Mutating an antibody Fv against ribosomal protein uL30

The target was uL30 (rpl30), a protein of the large ribosomal subunit of Saccharolobus islandicus. The site on it consisted mostly of loops and was rich in basic residues.

Target sequence: MVELLGIIRIRGWAKAPWYINETLEMLRLRYNFNTMMYPKTSQILGMLNKVSPYVTWGEIDPDTLKLLIIKRLETAKGDKVSDSYVKEVLKIENIDTMVKQLYEGKIYLHKLDQYFKLPIRLHPPKGGFKGSVKRPYKNKGEFGYRGDKINELMRRMM

Starting Fv: VH: QVQLVESGGGVVQPGRSLRLSCTASGFTFDRYAMHWVRQAPGKGLEWVAAIAWDGDNKWYAESVKGRFTISRDNSKNILFLQMDSLRLEDTAVYYCARDWWEGYYFDYWGQGTLVTFSS VL: DIQMTQSPSSVSASVGDRVTITCRASQGISDWLAWYQQKPGKAPKLLIYAASDLQSGVPSRFSGSGSGSDFTLTISSLQPEDFATYYCQQANEWPLTFGGGTKVEHK

Predicted structure:
């Protein structure tokens, strides 16, 4: 089973410094509230540390990932993702199976942009942010690693 | 408390220029994208322009592209709209509006400033 | 550009009435839709975002529903302060566009 990191850009339409912005673009986090999921690897963690003032991330759970697929993920044409669509394009039974295969490392969402519109775009969080987006999560702010609290934040942004 | 106060509207002749200002207070101005939205008398709302929080990225409605320039001064908390080559169809109340966390929803609006033409 | 069509253009109603306003997008916009209230001589006020989420401070008698292309704003029991013009706005893509408005008037 693979741990999946959910990553949300939480700062700005404005460009970061070019070296930061280059990494954000490789992560497909060009605009605010762009969201991607990647397997937890040393490369992804290294990239996240580099861009940490602009993003927040943590381990996404299967229930939150399923909700994200149902509510926010779109087909390449911009339609909602359904069990029938997943069966047609991925040759798997349903969205539950898609979630399972993502956690098994059999498929990678970031490699499926021919079938899905990526990155995922979230709404601003219901109730707003609890701290400053210019301070780390661990210091009463919002940016950087938040562990399983990414799931609560994502659910407020759907 | 969030306040947005527009100024610089008035009566102008077609083909002339006008510069609108919007002074922001009660929030950290340089954290927010800002917009101009206009409303012709007795008509609906029309989005005009947007600017990123740092002023680098700008977007325009097709009807004003090439004629209007949005800008901001984050040290003074002022949003600007430079309107060149004004046309009769630009007659409107112009509102500045705050983008709610770059979600394209306008959570705070100013009172508006009226731009009209002498015939 | 995404065209937003509101109906009706006006509604005559009394305090206590249930009022329903519709908004149609020319293409699918998922739930990227906001509703605004505007009183004469005043700026618009955000009521609802994400099609159904109430903005802070907005009374619970306002509700939004819909997804895709068809959206509804409902006022469950009209109050005297609710006589105003209501606009929908799509937030799906540039350029941002508004509906033509629905004026709710005292009967």
């Amino acid at each position: 089973m693979v741990e999946l990191l959910g990553i949300i850009r939480i700062r700005g339409w404005a460009k970061a410094p070019w070296y930061i912005n280059e990494t954000l673009e490789m992560l497909r986090l060009r605009y605010n509230f762009n969201t991607m999921m990647y397997p937890k690897t040393s490369q992804i963690l290294g990239m996240l540390n580099k861009v940490s003032p602009y993003v927040t991330w943590g381990e996404i759970d299967p229930d939150t990932l399923k909700l994200l697929i149902i509510k926010r993920l779109e087909t390449a044409k911009g339609d909602k993702v359904s069990d029938s669509y997943v069966k047609e394009v991925l040759k798997i039974e349903n969205i539950d199976t898609m979630v399972k295969q993502l956690y098994e490392g059999k498929i990678y969402l970031h490699k499926l942009d021919q079938y899905f519109k990526l990155p995922i775009r979230l709404h601003p969080p219901k109730g707003g942010f609890k701290g400053s987006v210019k301070r780390p999560y661990k210091n009463k702010g919002e940016f950087g690693y938040r562990g399983d609290k990414i799931n609560e934040l994502m659910r407020r942004m759907m | 408390q969030v306040q947005l106060v527009e100024s610089g509207g008035g009566v102008v002749q077609p083909g002339r220029s006008l510069r609108l200002s919007c002074t922001a207070s009660g929030f950290t101005f340089d954290r927010y994208a800002m917009h101009w939205v206009r409303q012709a008398p007795g008509k609906g709302l029309e989005w005009v322009a947007a600017i990123a929080w740092d002023g680098d990225n700008k977007w325009y409605a097709e009807s004003v592209k090439g004629r209007f320039t949005i800008s901001r001064d984050n040290s003074k908390n002022i949003l600007f709209l430079q309107m060149d080559s004004l046309r009769l169809e630009d007659t409107a109340v112009y509102y500045c509006a705050r983008d709610w966390w770059e979600g394209y929803y306008f959570d705070y609006w100013g009172q508006g400033t009226l731009v009209t033409f002498s015939s | 550009d995404i065209q937003m069509t509101q109906s009706p253009s006006s509604v005559s109603a009394s305090v206590g009435d249930r009022v329903t306003i519709t908004c149609r997008a020319s293409q699918g916009i998922s739930d990227w839709l906001a509703w605004y209230q505007q009183k004469p001589g005043k700026a618009p006020k955000l009521l609802i975002y994400a099609a159904s989420d109430l903005q802070s401070g907005v009374p619970s008698r306002f509700s939004g529903s819909g997804s895709g292309s068809d959206f509804t704003l409902t006022i469950s029991s009209l109050q005297p302060e609710d006589f105003a013009t209501y606009y929908c706005q799509q937030a799906n893509e540039w350029p941002l566009t508004f509906g033509g408005g629905t004026k709710v008037e005292h009967k």

One side of the site was the loop from I10 to K15, and the other ran from R121 to K134, with N32 and the helical R72 nearby. Below, antibody residues carry VH or VL and target residues have no prefix. Numbering is sequential along each chain. All structures and binding effects were computed rather than measured.

In round 1, VH W53→H with VH E102→V rendered the Fv less potent in predicted binding. The pair shrank an aromatic ring in CDR-H2 and removed a charge from CDR-H3. Neither the start nor this variant could be placed reliably on the target, so contacts offered no explanation. The start remained the current lead.

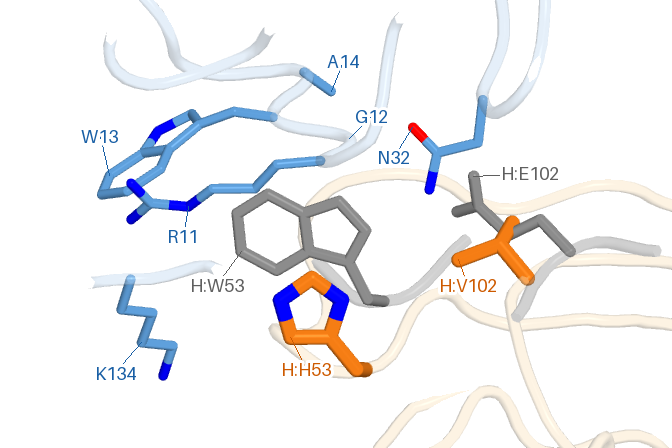
VH W53→H and VH E102→V near target R11, W13 and N32, with old side chains gray, new ones orange and target residues blue. Each close-up shows one of several predicted models, with close polar atoms joined by dashes; the discussion ignores those that don't recur across predictions.

In round 2, predicted binding under VH R31→Y and VL D31→Y was probably impaired. Each mutation traded a charge for an aromatic ring in its chain's first CDR. The binding geometry was again uncertain, and neither was kept.

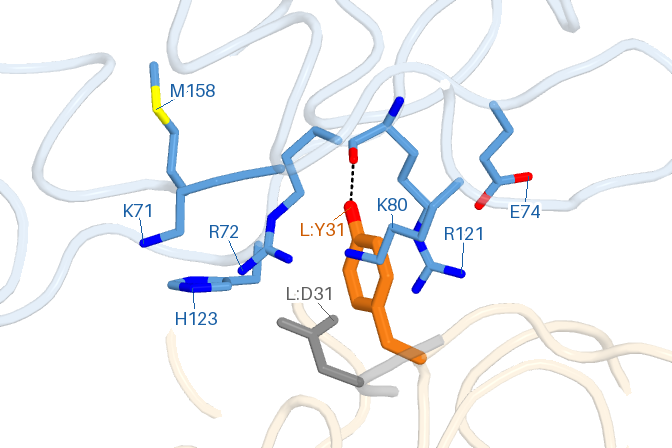
VL D31→Y with target R72, E74, R121 and H123.

Round 3 combined VH R31→D with VH W53→Y and was expected to improve binding. The Fv now took up a defined position. VH Y53 hydrogen-bonded to R11 and lay against R11 and A14, while VH D31 only grazed S132, V133 and K134. An acid plausibly suited this basic surface better than arginine, and tyrosine offered a hydroxyl as well as a ring, but their contributions could not be separated. The double mutant became the current lead.

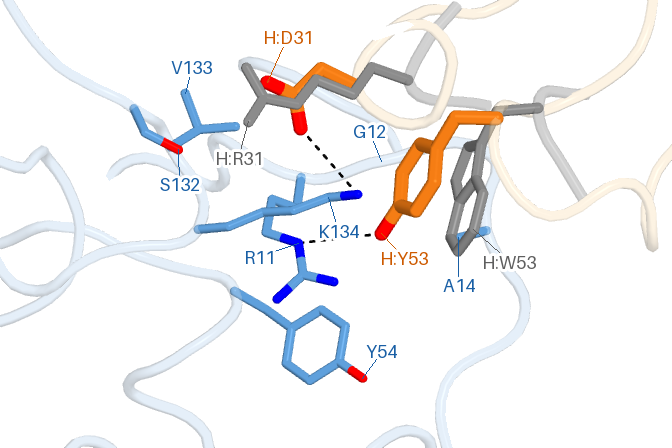
VH R31→D and VH W53→Y with target R11, A14, S132, V133 and K134.

Once VL D31→L was introduced in round 4, the modelled interaction weakened sharply. The CDR-L1 aspartate had formed a salt bridge with R72 and had both touched and hydrogen-bonded to H123. With leucine, the Fv no longer docked convincingly, perhaps because a hydrocarbon side chain could make neither polar interaction. The aspartate stayed.

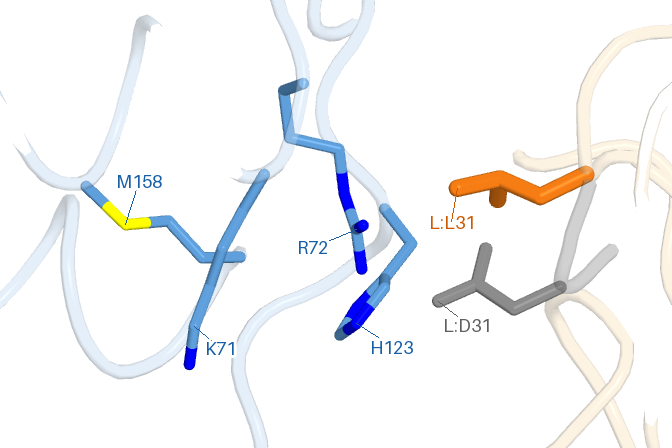
VL D31→L beside target K71, R72 and H123.

In round 5, VH A33→W left the Fv about as good a binder in the prediction. Both side chains at this CDR-H1 position rested against W13. New hydrogen bonds ran from VH D31 to S132 and from VH Y53 to the G12 backbone, and VH D56 formed a salt bridge with K15. These brought no clear net benefit, and alanine was retained.

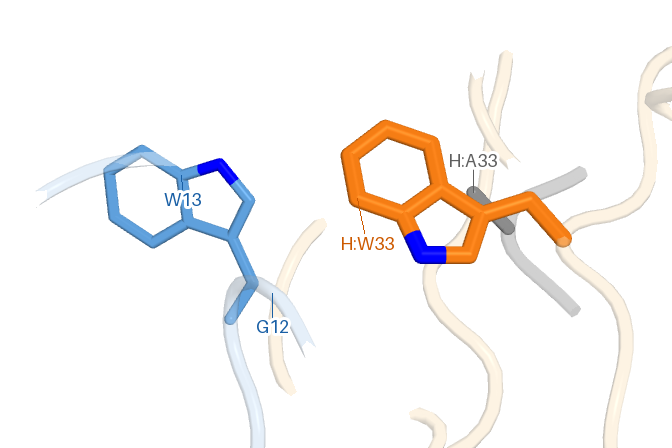
VH A33→W beside target G12 and W13.

Round 6 paired VH D31→R with VH Y104→V, and computed binding deteriorated badly against the current lead. VH D31 had made only glancing contacts, whereas VH Y104 in CDR-H3 had packed against W13 and R121, spanning both sides of the site. The variant had no dependable placement. Losing that ring, restoring a positive charge near K134, or both could have been responsible. The pair was dropped.

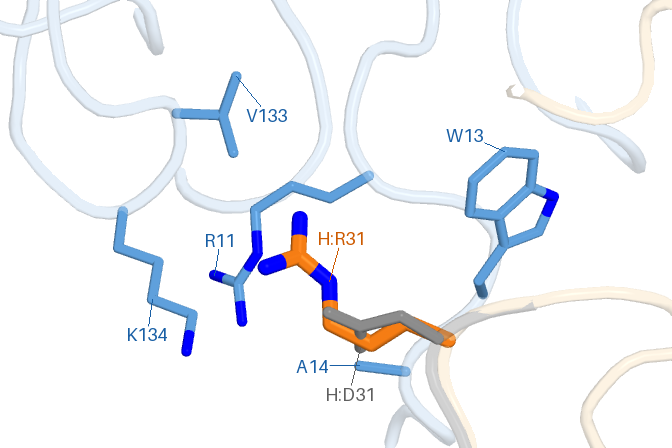
VH D31→R, with the old binder laid onto the new pose, near target R11, V133 and K134.

In round 7, VH W100→Y rendered the Fv far more potent in predicted binding. The CDR-H3 tryptophan had lain on P124 and P125. Tyrosine kept the P124 contact and hydrogen-bonded to the backbone of P125, G127 and G128, while VH D99 came against W13. Glycine-rich loops leave their backbone accessible, and the slimmer, hydroxyl-bearing ring probably took advantage of that. This variant became the current lead.

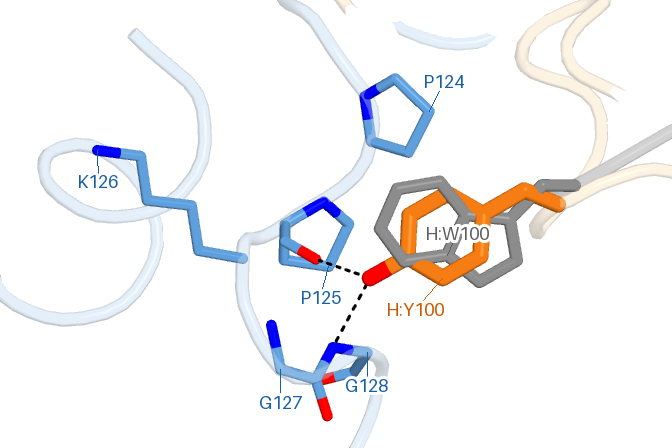
VH W100→Y against the target loop from P124 to G128.

In round 8, modelled binding under VH D56→A was essentially preserved. Alanine at this CDR-H2 position touched K15 as aspartate had, suggesting that the charge added little. Backbone hydrogen bonds to K15 and G127, from VH D54 and VH Y100 respectively, disappeared without evident cost, as did the contact of VH E102 with N32. The mutation was not taken forward.

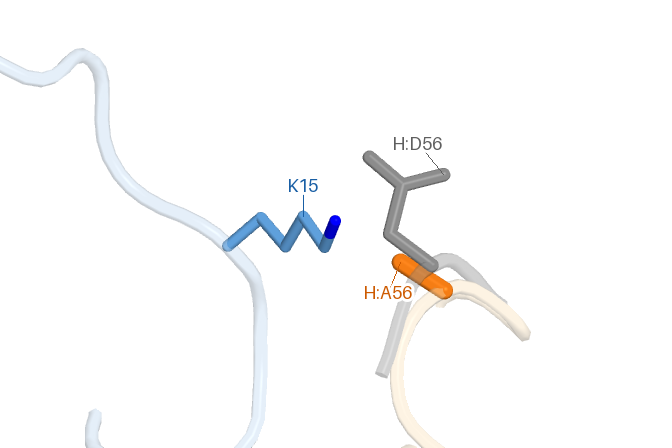
VH D56→A beside target K15.

VL W32→G, in round 9, was expected to weaken binding. The CDR-L1 tryptophan had covered R121, L122 and H123, and glycine made no lasting contact. Elsewhere, gains such as a hydrogen bond from VL N92 to R121 came with losses at K15 and G127. The rearrangement apparently could not replace the broad face of the indole, and tryptophan stayed.

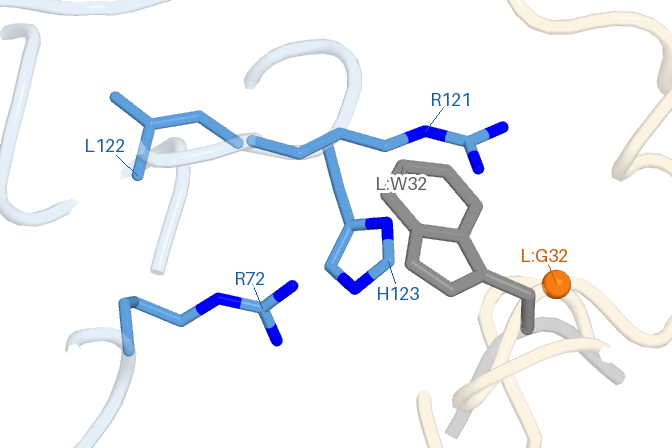
VL W32→G with target R72, R121, L122 and H123.

Once VH D56→G was introduced in round 10, the predicted interaction persisted much as before. Glycine only brushed K15, where aspartate had packed. VH D54 lost its hydrogen bond to the K15 backbone, and VH Y104 gained contact with R121. The acidic side chain again looked dispensable, but the current lead was unchanged.

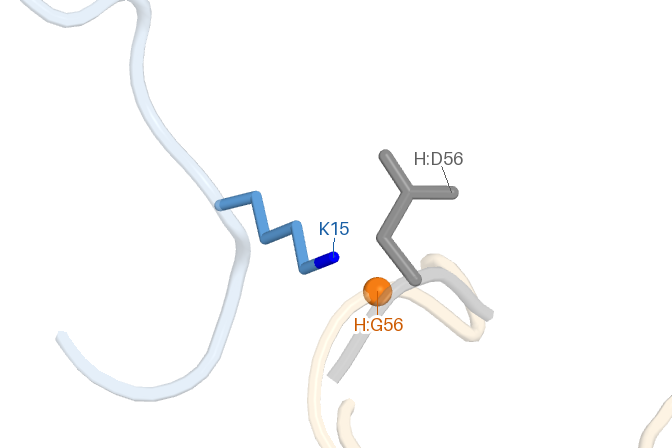
VH D56→G beside target K15.

In round 11, VH D56→S left the Fv a stronger predicted binder. Serine kept the packing against K15 and added a hydrogen bond to its backbone. VH D54 gave up its own bond there and its contact with A14, while VL N92 gained a hydrogen bond to R121. Since alanine and glycine had been neutral, the benefit probably came from the small hydroxyl group rather than from removing the charge. Serine entered the current lead.

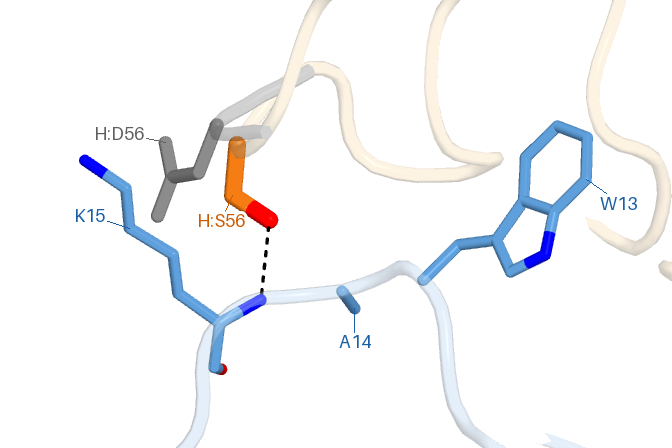
VH D56→S with target W13, A14 and K15.

Round 12 brought VL A50→H, and computed binding held roughly steady. Alanine in CDR-L2 had touched H123, and histidine added a hydrogen bond to that contact. VH Y104 also gained hydrogen bonds to W13 and N32, but losses included the VL D53 salt bridge with K126 and the VH Y105 contact with P124. The changes may have cancelled out, and alanine was kept.

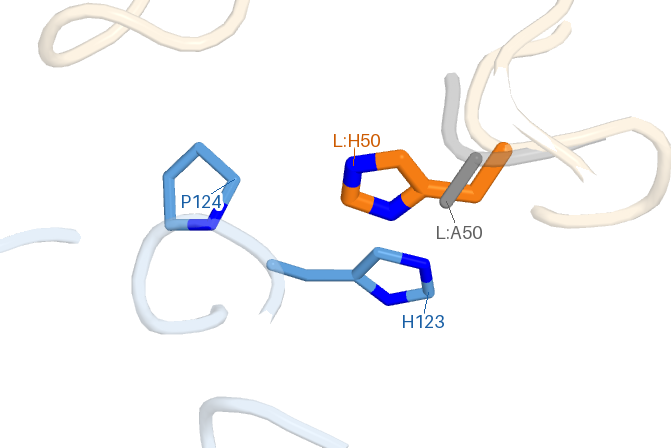
VL A50→H beside target H123 and P124.

In round 13, VH A52→M rendered the Fv far less potent in modelled binding. The CDR-H2 alanine had sat against W13, whereas methionine found no stable contact. VH A33 and VH H35 also lost W13, and contacts shifted around VH Y53 and VH D54. The longer side chain most likely disrupted the pocket holding the target tryptophan. It was discarded.

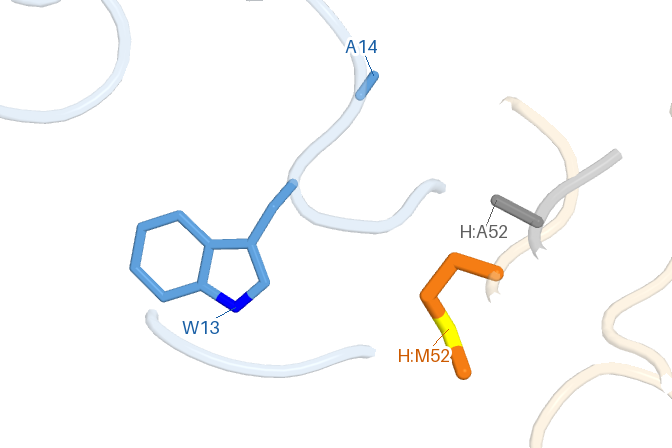
VH A52→M beside target W13 and A14.

In round 14, predicted binding under VL D31→N was impaired. Asparagine kept the H123 contacts but made only a hydrogen bond to R72 in place of the salt bridge. The VL D53 salt bridge with K126 and a VL N92 hydrogen bond to R121 were among the other losses. Taken with the larger drop for leucine, this suggested that both polarity and negative charge mattered here. Aspartate was retained.

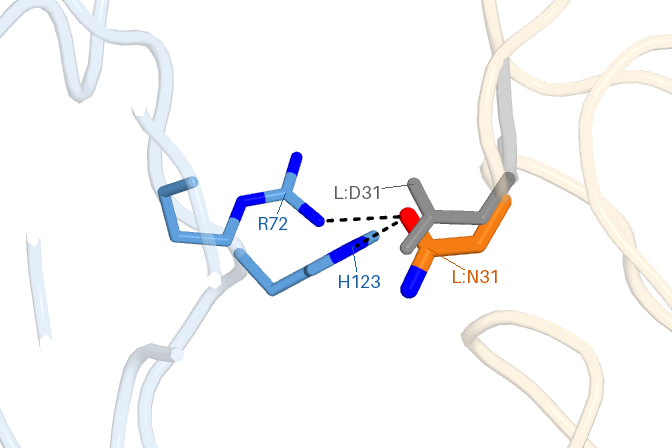
VL D31→N with target R72 and H123.

The best design overall was the one from round 11, carrying VH R31→D, VH W53→Y, VH D56→S and VH W100→Y with VL unchanged. It was predicted to bind far better than the start, through a confidently modelled interface.

Final Fv: VH: QVQLVESGGGVVQPGRSLRLSCTASGFTFDDYAMHWVRQAPGKGLEWVAAIAYDGSNKWYAESVKGRFTISRDNSKNILFLQMDSLRLEDTAVYYCARDYWEGYYFDYWGQGTLVTFSS VL: DIQMTQSPSSVSASVGDRVTITCRASQGISDWLAWYQQKPGKAPKLLIYAASDLQSGVPSRFSGSGSGSDFTLTISSLQPEDFATYYCQQANEWPLTFGGGTKVEHK

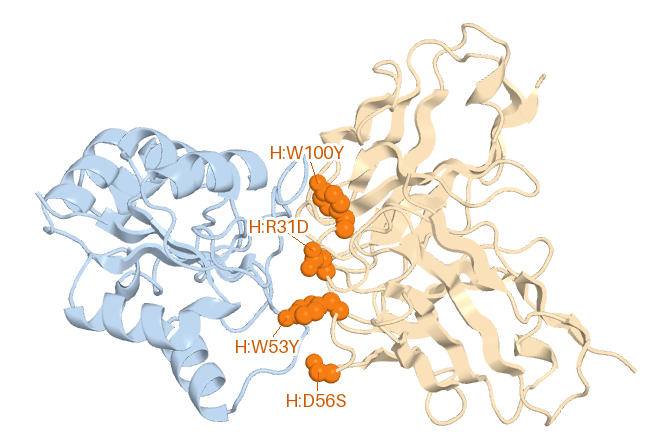
The final complex, with the target pale blue, the Fv pale orange and side chains that differ from the start as orange spheres.

Overall, the predictions favored a binder that enclosed target W13, here using VH A33, VH H35, VH A52, VH W59, VH D99, VH E102, VH Y104 and VL W94. Within that pocket, VH 52 did much better with alanine than with methionine, whereas VH 33 tolerated tryptophan. Along the other loop they favored aromatics, with VL W32 over R121 to H123 and tyrosine at VH 100, where it could both pack and reach the backbone. Serine suited VH 56 beside the K15 backbone, and VH Y53 bonded to R11, although its benefit was only seen together with VH D31.

The favored design also met basic residues with acids: VL D31 at R72 had the clearest support, joined by VL D53 at K126 and by VH D30 and VH D31 at K134. K15 needed no acid at VH 56. The changes to avoid, on these predictions, were neutralizing VL D31, stripping the ring from VL W32, crowding VH 52, and combining arginine at VH 31 with loss of the VH Y104 ring.